Interviewer: Which surface does this antibody Fv cover on its target, 5-carboxymethyl-2-hydroxymuconate Delta-isomerase from Flavobacterium?

Designer: It covers a mostly helical face, where charged side chains surround small nonpolar patches, and an adjoining loop. The structures here, and the effect of every substitution, are computed rather than measured.

Interviewer: The target sequence is MPNFIIDCSENVTRLKTTAEIMQEVFDAALSTNLFTLPEIKVRINAFSDYNNGNTQEDFIHVFGYIMEGRNAEQKGNLSKVIVTKLKDLLPQVPSISMNIQDFEKESYFNSKSI

The starting Fv is VH: QVQLQQPGTDLVKPGASVKLSCKASGYGIRTIGRHWVKQRPGQGLEWIGNILQLTAKINQNEKFKNKATLTVDKSSSTAYMHLSSLTSEDSAVYYCAILRSLRYYWGQGTTLTVSS VL: DIVMTQSQKFMSTSVGDRVSVTCKASQNLYGYVAWYQQKPGQSPKALIYSATTRVSGVPDRFTGSGSGTDFTLTISDVQSEDLTEYFCEQLYINSMTFGGGTKLEIK

Predicted starting complex, target first:
């Protein structure tokens, strides 16, 4: 199940609502055709305390956790689409980035399988 | 505030090809897929496929794989659908649409008439 | 492949009546279904999404219900402008799969 965890500086949430930010990330993930709609989970953390290269410049970083089995092109497109969406939504934020890590199928379990 | 602009009509002869356009404007368009839908007179809606503007990746209904070719011009935010080897069965209204926040936003549609 | 089935192509009703349009999915969609209204010569207009959530500006007489595989659009106090065509659609994947449509006609 794809999980997108958005870490950002607190000021970002004053530029756009957390609901808007999460919905745009959700829509971008859906647009890649990699996931069904109910699989996509998005949540956001806002930080008042952080250090970015000895500054407090605004940032957004998305941690993407997805089930293993996608290739490098699929993962690259996923991060590109989400980061581009956030850049369009929040062009004043100088640092926007994303990484993707796989869930191992062997160790993954969810309650719908009970 | 997304707007989709389509030409209203096109008239073509059997056996020819046509290129239908769908220009998008508004916020966040390049990271959203552009869908194409066919509706013949008095009939239901058939999904043809979509293209994601940013990556040019296509997801297409198998029924239309040999009929329709989807492309996008990123600089103008215009999606194109090329229909080949036209017959009377291709006479229809062709809509483009986008999905945002669980809602589809539709163009006004292009009415294509294929007649001899 | 997801198939959406509207078994009734035509339904007769009268102004002021209550009518229900049904839609059946070939698989569990949970609540990920939308309903559309389409008047002749117009593009589809969204009425309901997530099976039950009314789009802003849609009159209260339009109600969506159902989950799983069986979904219903109910129109209470039918108005003359409601005598047109209705489609269901799945919102489960990023493709568009529609029911065949149900046209409401004057009795």
């Amino acid at each position: 199940m794809p999980n997108f965890i958005i870490d950002c500086s607190e000021n970002v949430t004053r530029l756009k609502t957390t609901a808007e930010i999460m919905q745009e990330v959700f829509d971008a993930a859906l647009s890649t055709n990699l996931f069904t709609l109910p699989e996509i989970k998005v949540r956001i953390n806002a930080f008042s305390d952080y250090n970015n290269g000895n500054t407090q410049e605004d940032f957004i970083h998305v941690f993407g956790y997805i089930m293993e089995g996608r290739n490098a092109e699929q993962k690259g497109n996923l991060s590109k689409v989400i980061v581009t969406k956030l850049k369009d939504l929040l062009p004043q934020v100088p640092s926007i980035s994303m990484n993707i890590q796989d869930f191992e199928k062997e160790s993954y379990f969810n309650s719908k399988s009970i | 505030q997304v707007q989709l602009q389509q030409p209203g009509t096109d008239l073509v002869k059997p056996g020819a090809s046509v290129k239908l356009s769908c220009k998008a404007s508004g916020y966040g368009i390049r990271t959203i897929g552009r869908h194409w839908v066919k509706q013949r007179p008095g009939q239901g809606l058939e999904w043809i496929g979509n293209i994601l503007q940013l990556t040019a990746k296509i997801n297409q209904n198998e029924k239309f794989k040999n009929k329709a070719t989807l492309t996008v011009d990123k600089s103008s935010s215009t999606a194109y659908m090329h229909l080949s080897s036209l017959t009377s069965e291709d006479s229809a209204v062709y809509y483009c649409a986008i999905l945002r926040s669980l809602r589809y936003y539709w163009g006004q549609g292009t009415t294509l008439t294929v007649s001899s | 492949d997801i198939v959406m089935t509207q078994s009734q192509k035509f339904m007769s009703t009268s102004v002021g009546d209550r009518v229900s349009v049904t839609c059946k999915a070939s698989q569990n969609l949970y609540g990920y279904v939308a309903w559309y209204q389409q008047k002749p010569g117009q593009s589809p207009k969204a009425l309901i999404y997530s099976a039950t959530t009314r789009v802003s500006g849609v009159p209260d007489r339009f109600t969506g219900s159902g989950s799983g595989t069986d979904f219903t659009l109910t129109i209470s106090d039918v108005q003359s402008e409601d005598l047109t065509e209705y489609f269901c659609e799945q919102l489960y994947i990023n493709s568009m799969t529609f029911g065949g449509g149900t046209k409401l006609e004057i009795k």

Where do they meet?

Designer: The heavy-chain loops span helical residues from Q23 to S31 and from N77 to L89, while the light-chain loops lie around L30, N33 and T36 to P38. Numbering runs sequentially along each chain, and residues without a chain label are the target's. Each design is compared with the parent sequence, the best so far.

Interviewer: What do heavy-chain R100H and S101L do?

Designer: Predicted affinity falls sharply, and the Fv has no reliable placement. In the parent, these CDR-H3 residues form a salt bridge with E24 and touch Q23 and D27, respectively. Mostly neutral histidine may be a poor partner for E24, or leucine may crowd its site.

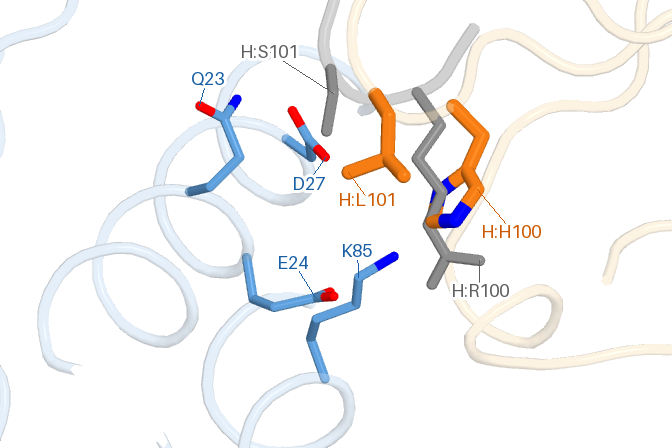
Heavy-chain R100H and S101L are shown near Q23, E24, D27 and K85, with old side chains gray, new ones orange and target residues blue. These views use one predicted model apiece and draw its polar contacts as dashes; a bond that most other predictions lack is treated as absent in the text.

Interviewer: And heavy-chain T55M with L102F?

Designer: That design comes out behind in the prediction. In CDR-H2, methionine reaches beyond N77 to K80 and V81, while the CDR-H3 phenylalanine adds F26 to the L37 contact. Both touch more of the target, so the contacts don't explain the loss.

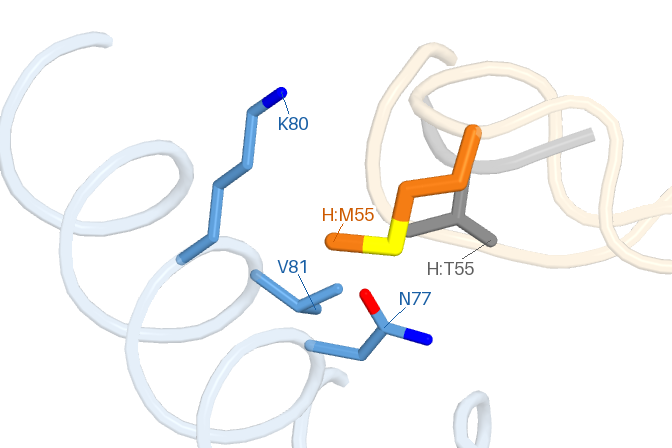
Heavy-chain T55M is shown with N77, K80 and V81.

Interviewer: What about heavy-chain G33A and S101A?

Designer: Predicted affinity rises, making this the parent sequence. Where the CDR-H1 glycine only grazed S31, alanine rests against it and forms a backbone hydrogen bond, plausibly filling a small gap. The other alanine keeps serine's Q23 and D27 contacts. Light-chain N94 gains a hydrogen bond to L30's backbone, while heavy-chain Y27 loses one to D88's. Neither substitution can be credited alone.

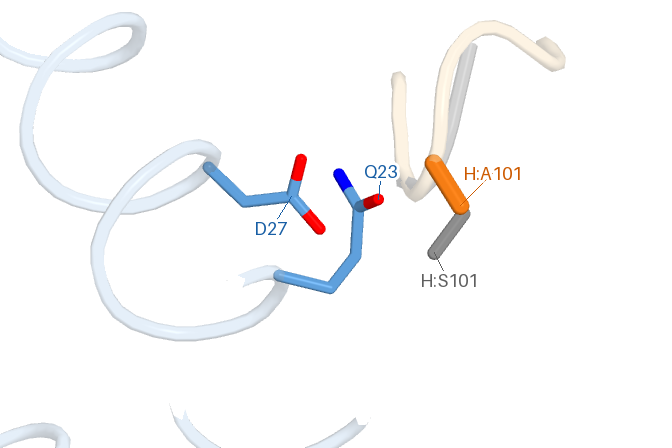
Heavy-chain S101A is shown with Q23 and D27.

Interviewer: How do heavy-chain I32Y and R100L fare?

Designer: The predicted effect is strongly negative. Tyrosine hydrogen-bonds to K85, which isoleucine only brushed, but leucine gives up the E24 salt bridge and hardly reaches D27. The backbone bond to S31 also shifts from heavy-chain A33 to heavy-chain T31. Losing charge beside acidic residues is a likely cost.

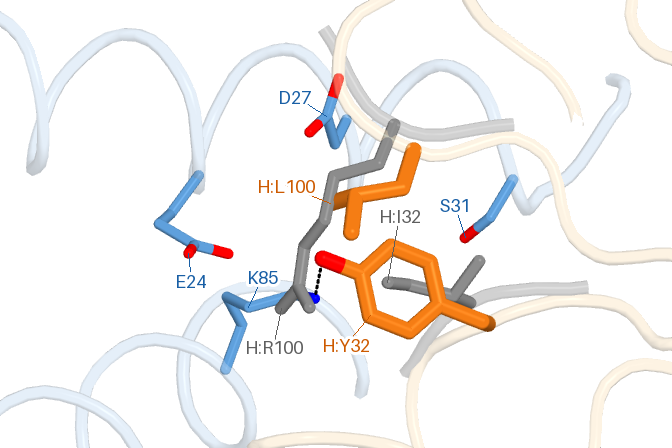
Heavy-chain I32Y and R100L are shown with E24, D27, S31 and K85.

Interviewer: What happens with heavy-chain N50D and L54W?

Designer: The design comes out far behind in the prediction, with no dependable binding arrangement. In the parent's CDR-H2, asparagine skims N33 and leucine nestles against K80, V81 and T84. Tryptophan may be too large there, or aspartate may bring an unpaired charge.

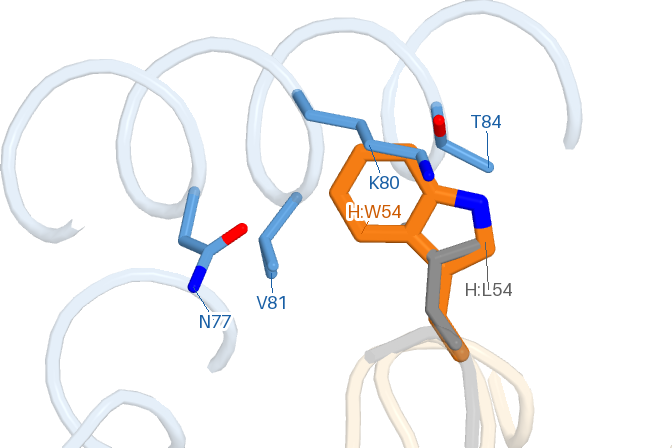
Heavy-chain L54W is overlaid on the parent's pose beside N77, K80, V81 and T84.

Interviewer: And light-chain L91V with N94T?

Designer: Predicted affinity falls. Both are in CDR-L3, where valine, like leucine, scarcely meets L37. Threonine stays against L30 but trades asparagine's hydrogen bond to that backbone for one to N33, perhaps a poorer exchange.

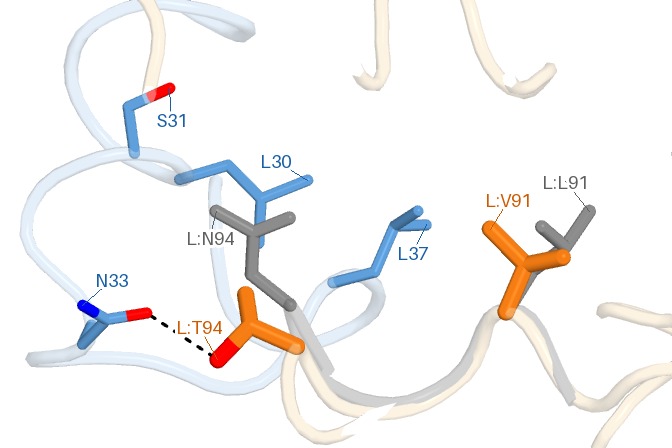
Light-chain L91V and N94T are shown with L30, S31, N33 and L37.

Interviewer: What about heavy-chain L99V with light-chain N94D?

Designer: The predicted effect is very negative, and the complex is too uncertain to read. The original leucine only grazes L30, whereas the asparagine bonds to its backbone. Aspartate lacks the amide's hydrogen-bond donor and would put charge beside a nonpolar residue, which may be the trouble.

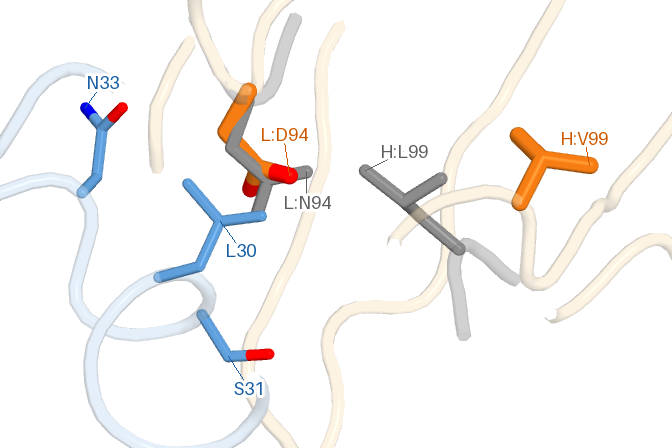
Light-chain N94D and heavy-chain L99V are shown with L30, S31 and N33.

Interviewer: How do heavy-chain T31A and light-chain Y92F compare?

Designer: They come out behind in the prediction. Phenylalanine preserves tyrosine's contacts from T36 to P38. Alanine still touches K85 but loses threonine's hydrogen bond to it and the packing against V81 and T84. Heavy-chain G28 also loses its bond to K85, though heavy-chain R30 gains contact with D88. Threonine's mix of hydroxyl and methyl seems to suit this spot.

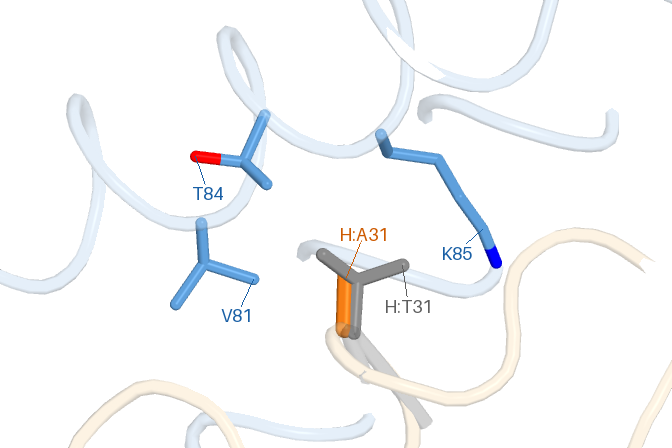
Heavy-chain T31A is shown with V81, T84 and K85.

Interviewer: And heavy-chain L54R with N59Y?

Designer: Predicted affinity falls steeply, and no trustworthy pose emerges. Arginine would bring positive charge to leucine's patch beside K80 and V81, while tyrosine would add bulk where asparagine meets N33. Either could disturb the fit.

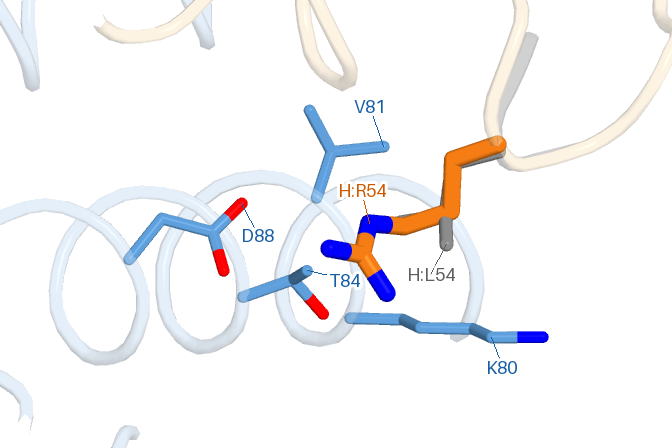
Heavy-chain L54R is overlaid on the parent's pose beside K80, V81, T84 and D88.

Interviewer: What do heavy-chain R100K and light-chain Y30L do?

Designer: Predicted affinity is essentially unchanged, so the parent sequence stays. Lysine only brushes E24 and D27, without arginine's salt bridge. In CDR-L1, leucine settles against P38, whereas tyrosine grazed K112. Keeping the positive charge may suffice, or the new packing may offset a loss.

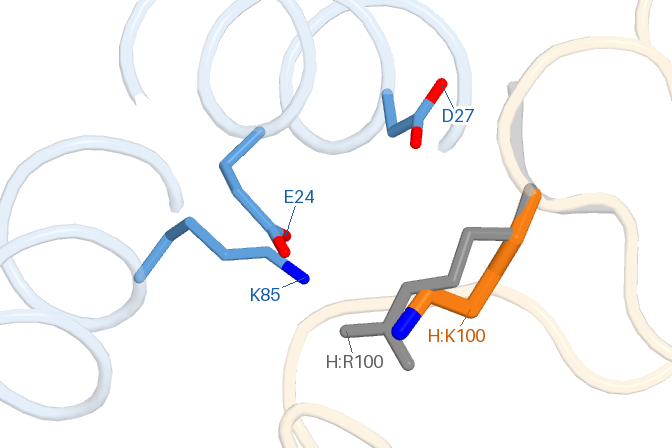
Heavy-chain R100K is shown with E24, D27 and K85.

Interviewer: What about heavy-chain N59S and A101M?

Designer: The predicted effect is negative. Serine still meets N33, and methionine keeps alanine's Q23 contact and D27 backbone bond while also reaching E24. No contact loss accounts for the result.

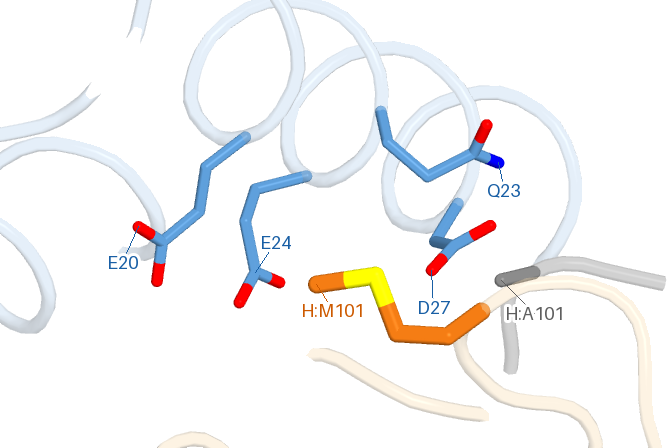
Heavy-chain A101M is shown with E20, Q23, E24 and D27.

Interviewer: And heavy-chain I32V with light-chain L91F?

Designer: This pair comes out behind in the prediction. Valine skims S31 and K85 as isoleucine did, and phenylalanine sits more closely against L37 than leucine. The contacts offer no clear reason.

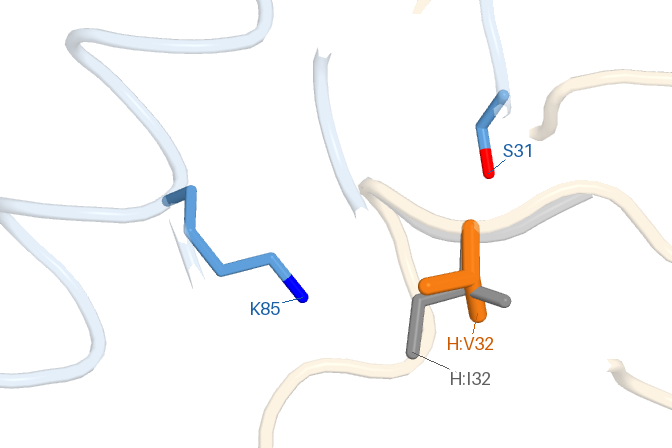
Heavy-chain I32V is shown with S31 and K85.

Interviewer: How do heavy-chain L52F and N59D fare?

Designer: Predicted affinity falls a long way. Phenylalanine keeps leucine's S31 and V81 contacts but loses T32, and aspartate retreats from N33. Heavy-chain T55 leaves N77, while heavy-chain A33 and light-chain N94 lose their bonds to S31 and L30. Such scattered losses suggest that the ring or the charge shifts the whole fit.

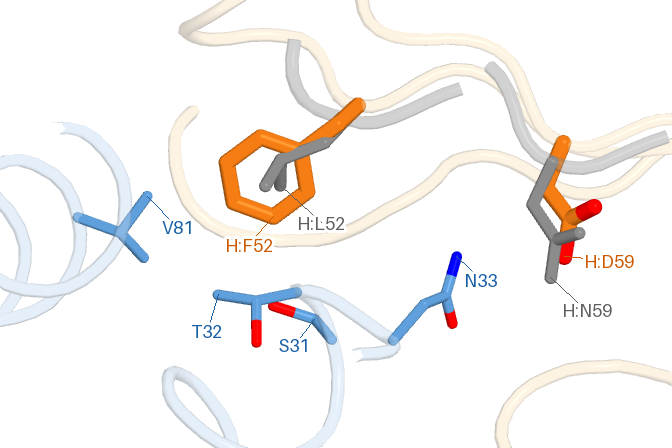
Heavy-chain L52F and N59D are shown with S31, T32, N33 and V81.

Interviewer: What happens with heavy-chain Y27N and light-chain Y30E?

Designer: The design comes out ahead in the prediction and becomes the parent sequence. In CDR-H1, asparagine gives up tyrosine's hydrogen bond to E24 and its packing against E24, D88 and L89, and bonds to D88's backbone instead. Glutamate turns a glancing contact with K112 into a salt bridge. That charge pairing plausibly helps, though neither substitution appears alone.

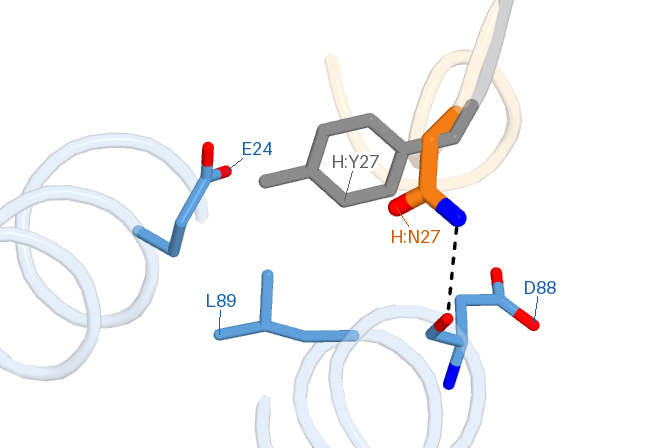
Heavy-chain Y27N is shown with E24, D88 and L89.

Interviewer: And heavy-chain I29V with I32W?

Designer: The predicted effect is negative. Neither isoleucine nor valine at heavy-chain position 29 steadily touches the target. At heavy-chain position 32, isoleucine now lies against D27 and K85, but tryptophan only grazes K85. Heavy-chain G28 loses its K85 bond and heavy-chain A33 its hold on S31, suggesting that CDR-H1 is displaced.

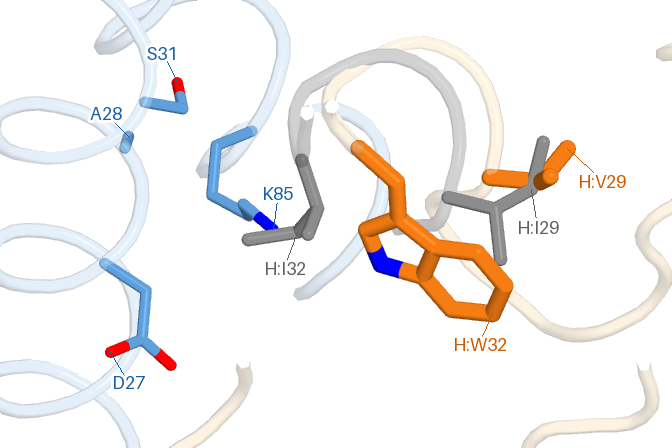
Heavy-chain I32W and I29V are shown with D27, A28, S31 and K85.

Interviewer: What about heavy-chain R100L with light-chain Y92D?

Designer: Predicted affinity falls heavily, leaving the Fv's position unresolved. Leucine cannot form arginine's salt bridge with E24, and aspartate removes the ring that lay against T36 and P38. Both losses could matter.

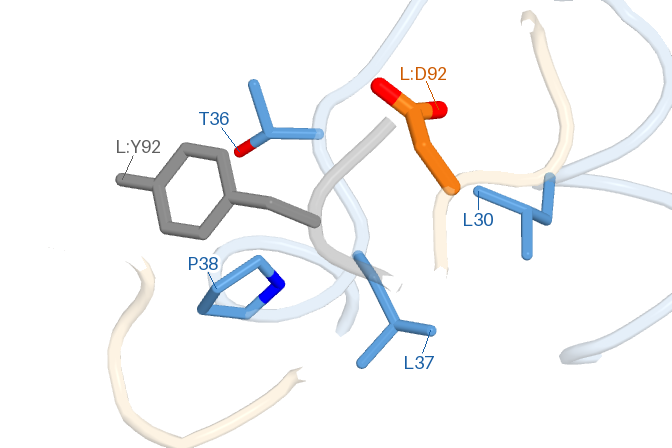
Light-chain Y92D is overlaid on the parent's pose beside L30, T36, L37 and P38.

Interviewer: Which design is best overall?

Designer: The one carrying heavy-chain Y27N, G33A and S101A with light-chain Y30E. It comes out ahead of the start in the prediction, with a confidently modelled interface.

Its sequence is VH: QVQLQQPGTDLVKPGASVKLSCKASGNGIRTIARHWVKQRPGQGLEWIGNILQLTAKINQNEKFKNKATLTVDKSSSTAYMHLSSLTSEDSAVYYCAILRALRYYWGQGTTLTVSS VL: DIVMTQSQKFMSTSVGDRVSVTCKASQNLEGYVAWYQQKPGQSPKALIYSATTRVSGVPDRFTGSGSGTDFTLTISDVQSEDLTEYFCEQLYINSMTFGGGTKLEIK

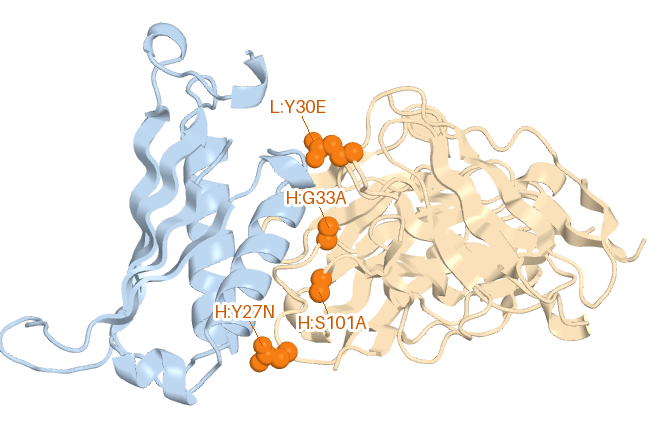
The final complex is shown with the target pale blue, the binder pale orange and side chains that differ from the start as orange spheres.

Interviewer: What does this target want from a binder?

Designer: The predictions favor complementary charges around a snug center. Heavy-chain R100 pairs with E24 despite nearby K85, heavy-chain R30 with D88, heavy-chain K57 with E73, and light-chain E30 with K112.

Between them, they favor modest side chains: heavy-chain A33 against S31, heavy-chain A101 by Q23, heavy-chain T31 and I32 at K85, and heavy-chain L52 and L54 around V81. The amides of heavy-chain N27 and light-chain N94 bond to the backbones of D88 and L30. An aromatic at light-chain position 92 covers T36 and P38, with heavy-chain L102 and light-chain Y32 against L37.

They disfavor losing the positive charge at heavy-chain position 100, adding bulk at heavy-chain positions 32, 52, 54 or 101, and placing aspartate near L30, N33 or P38. Because substitutions come in pairs, each preference is an inference, and touching more of the target does not by itself raise predicted affinity.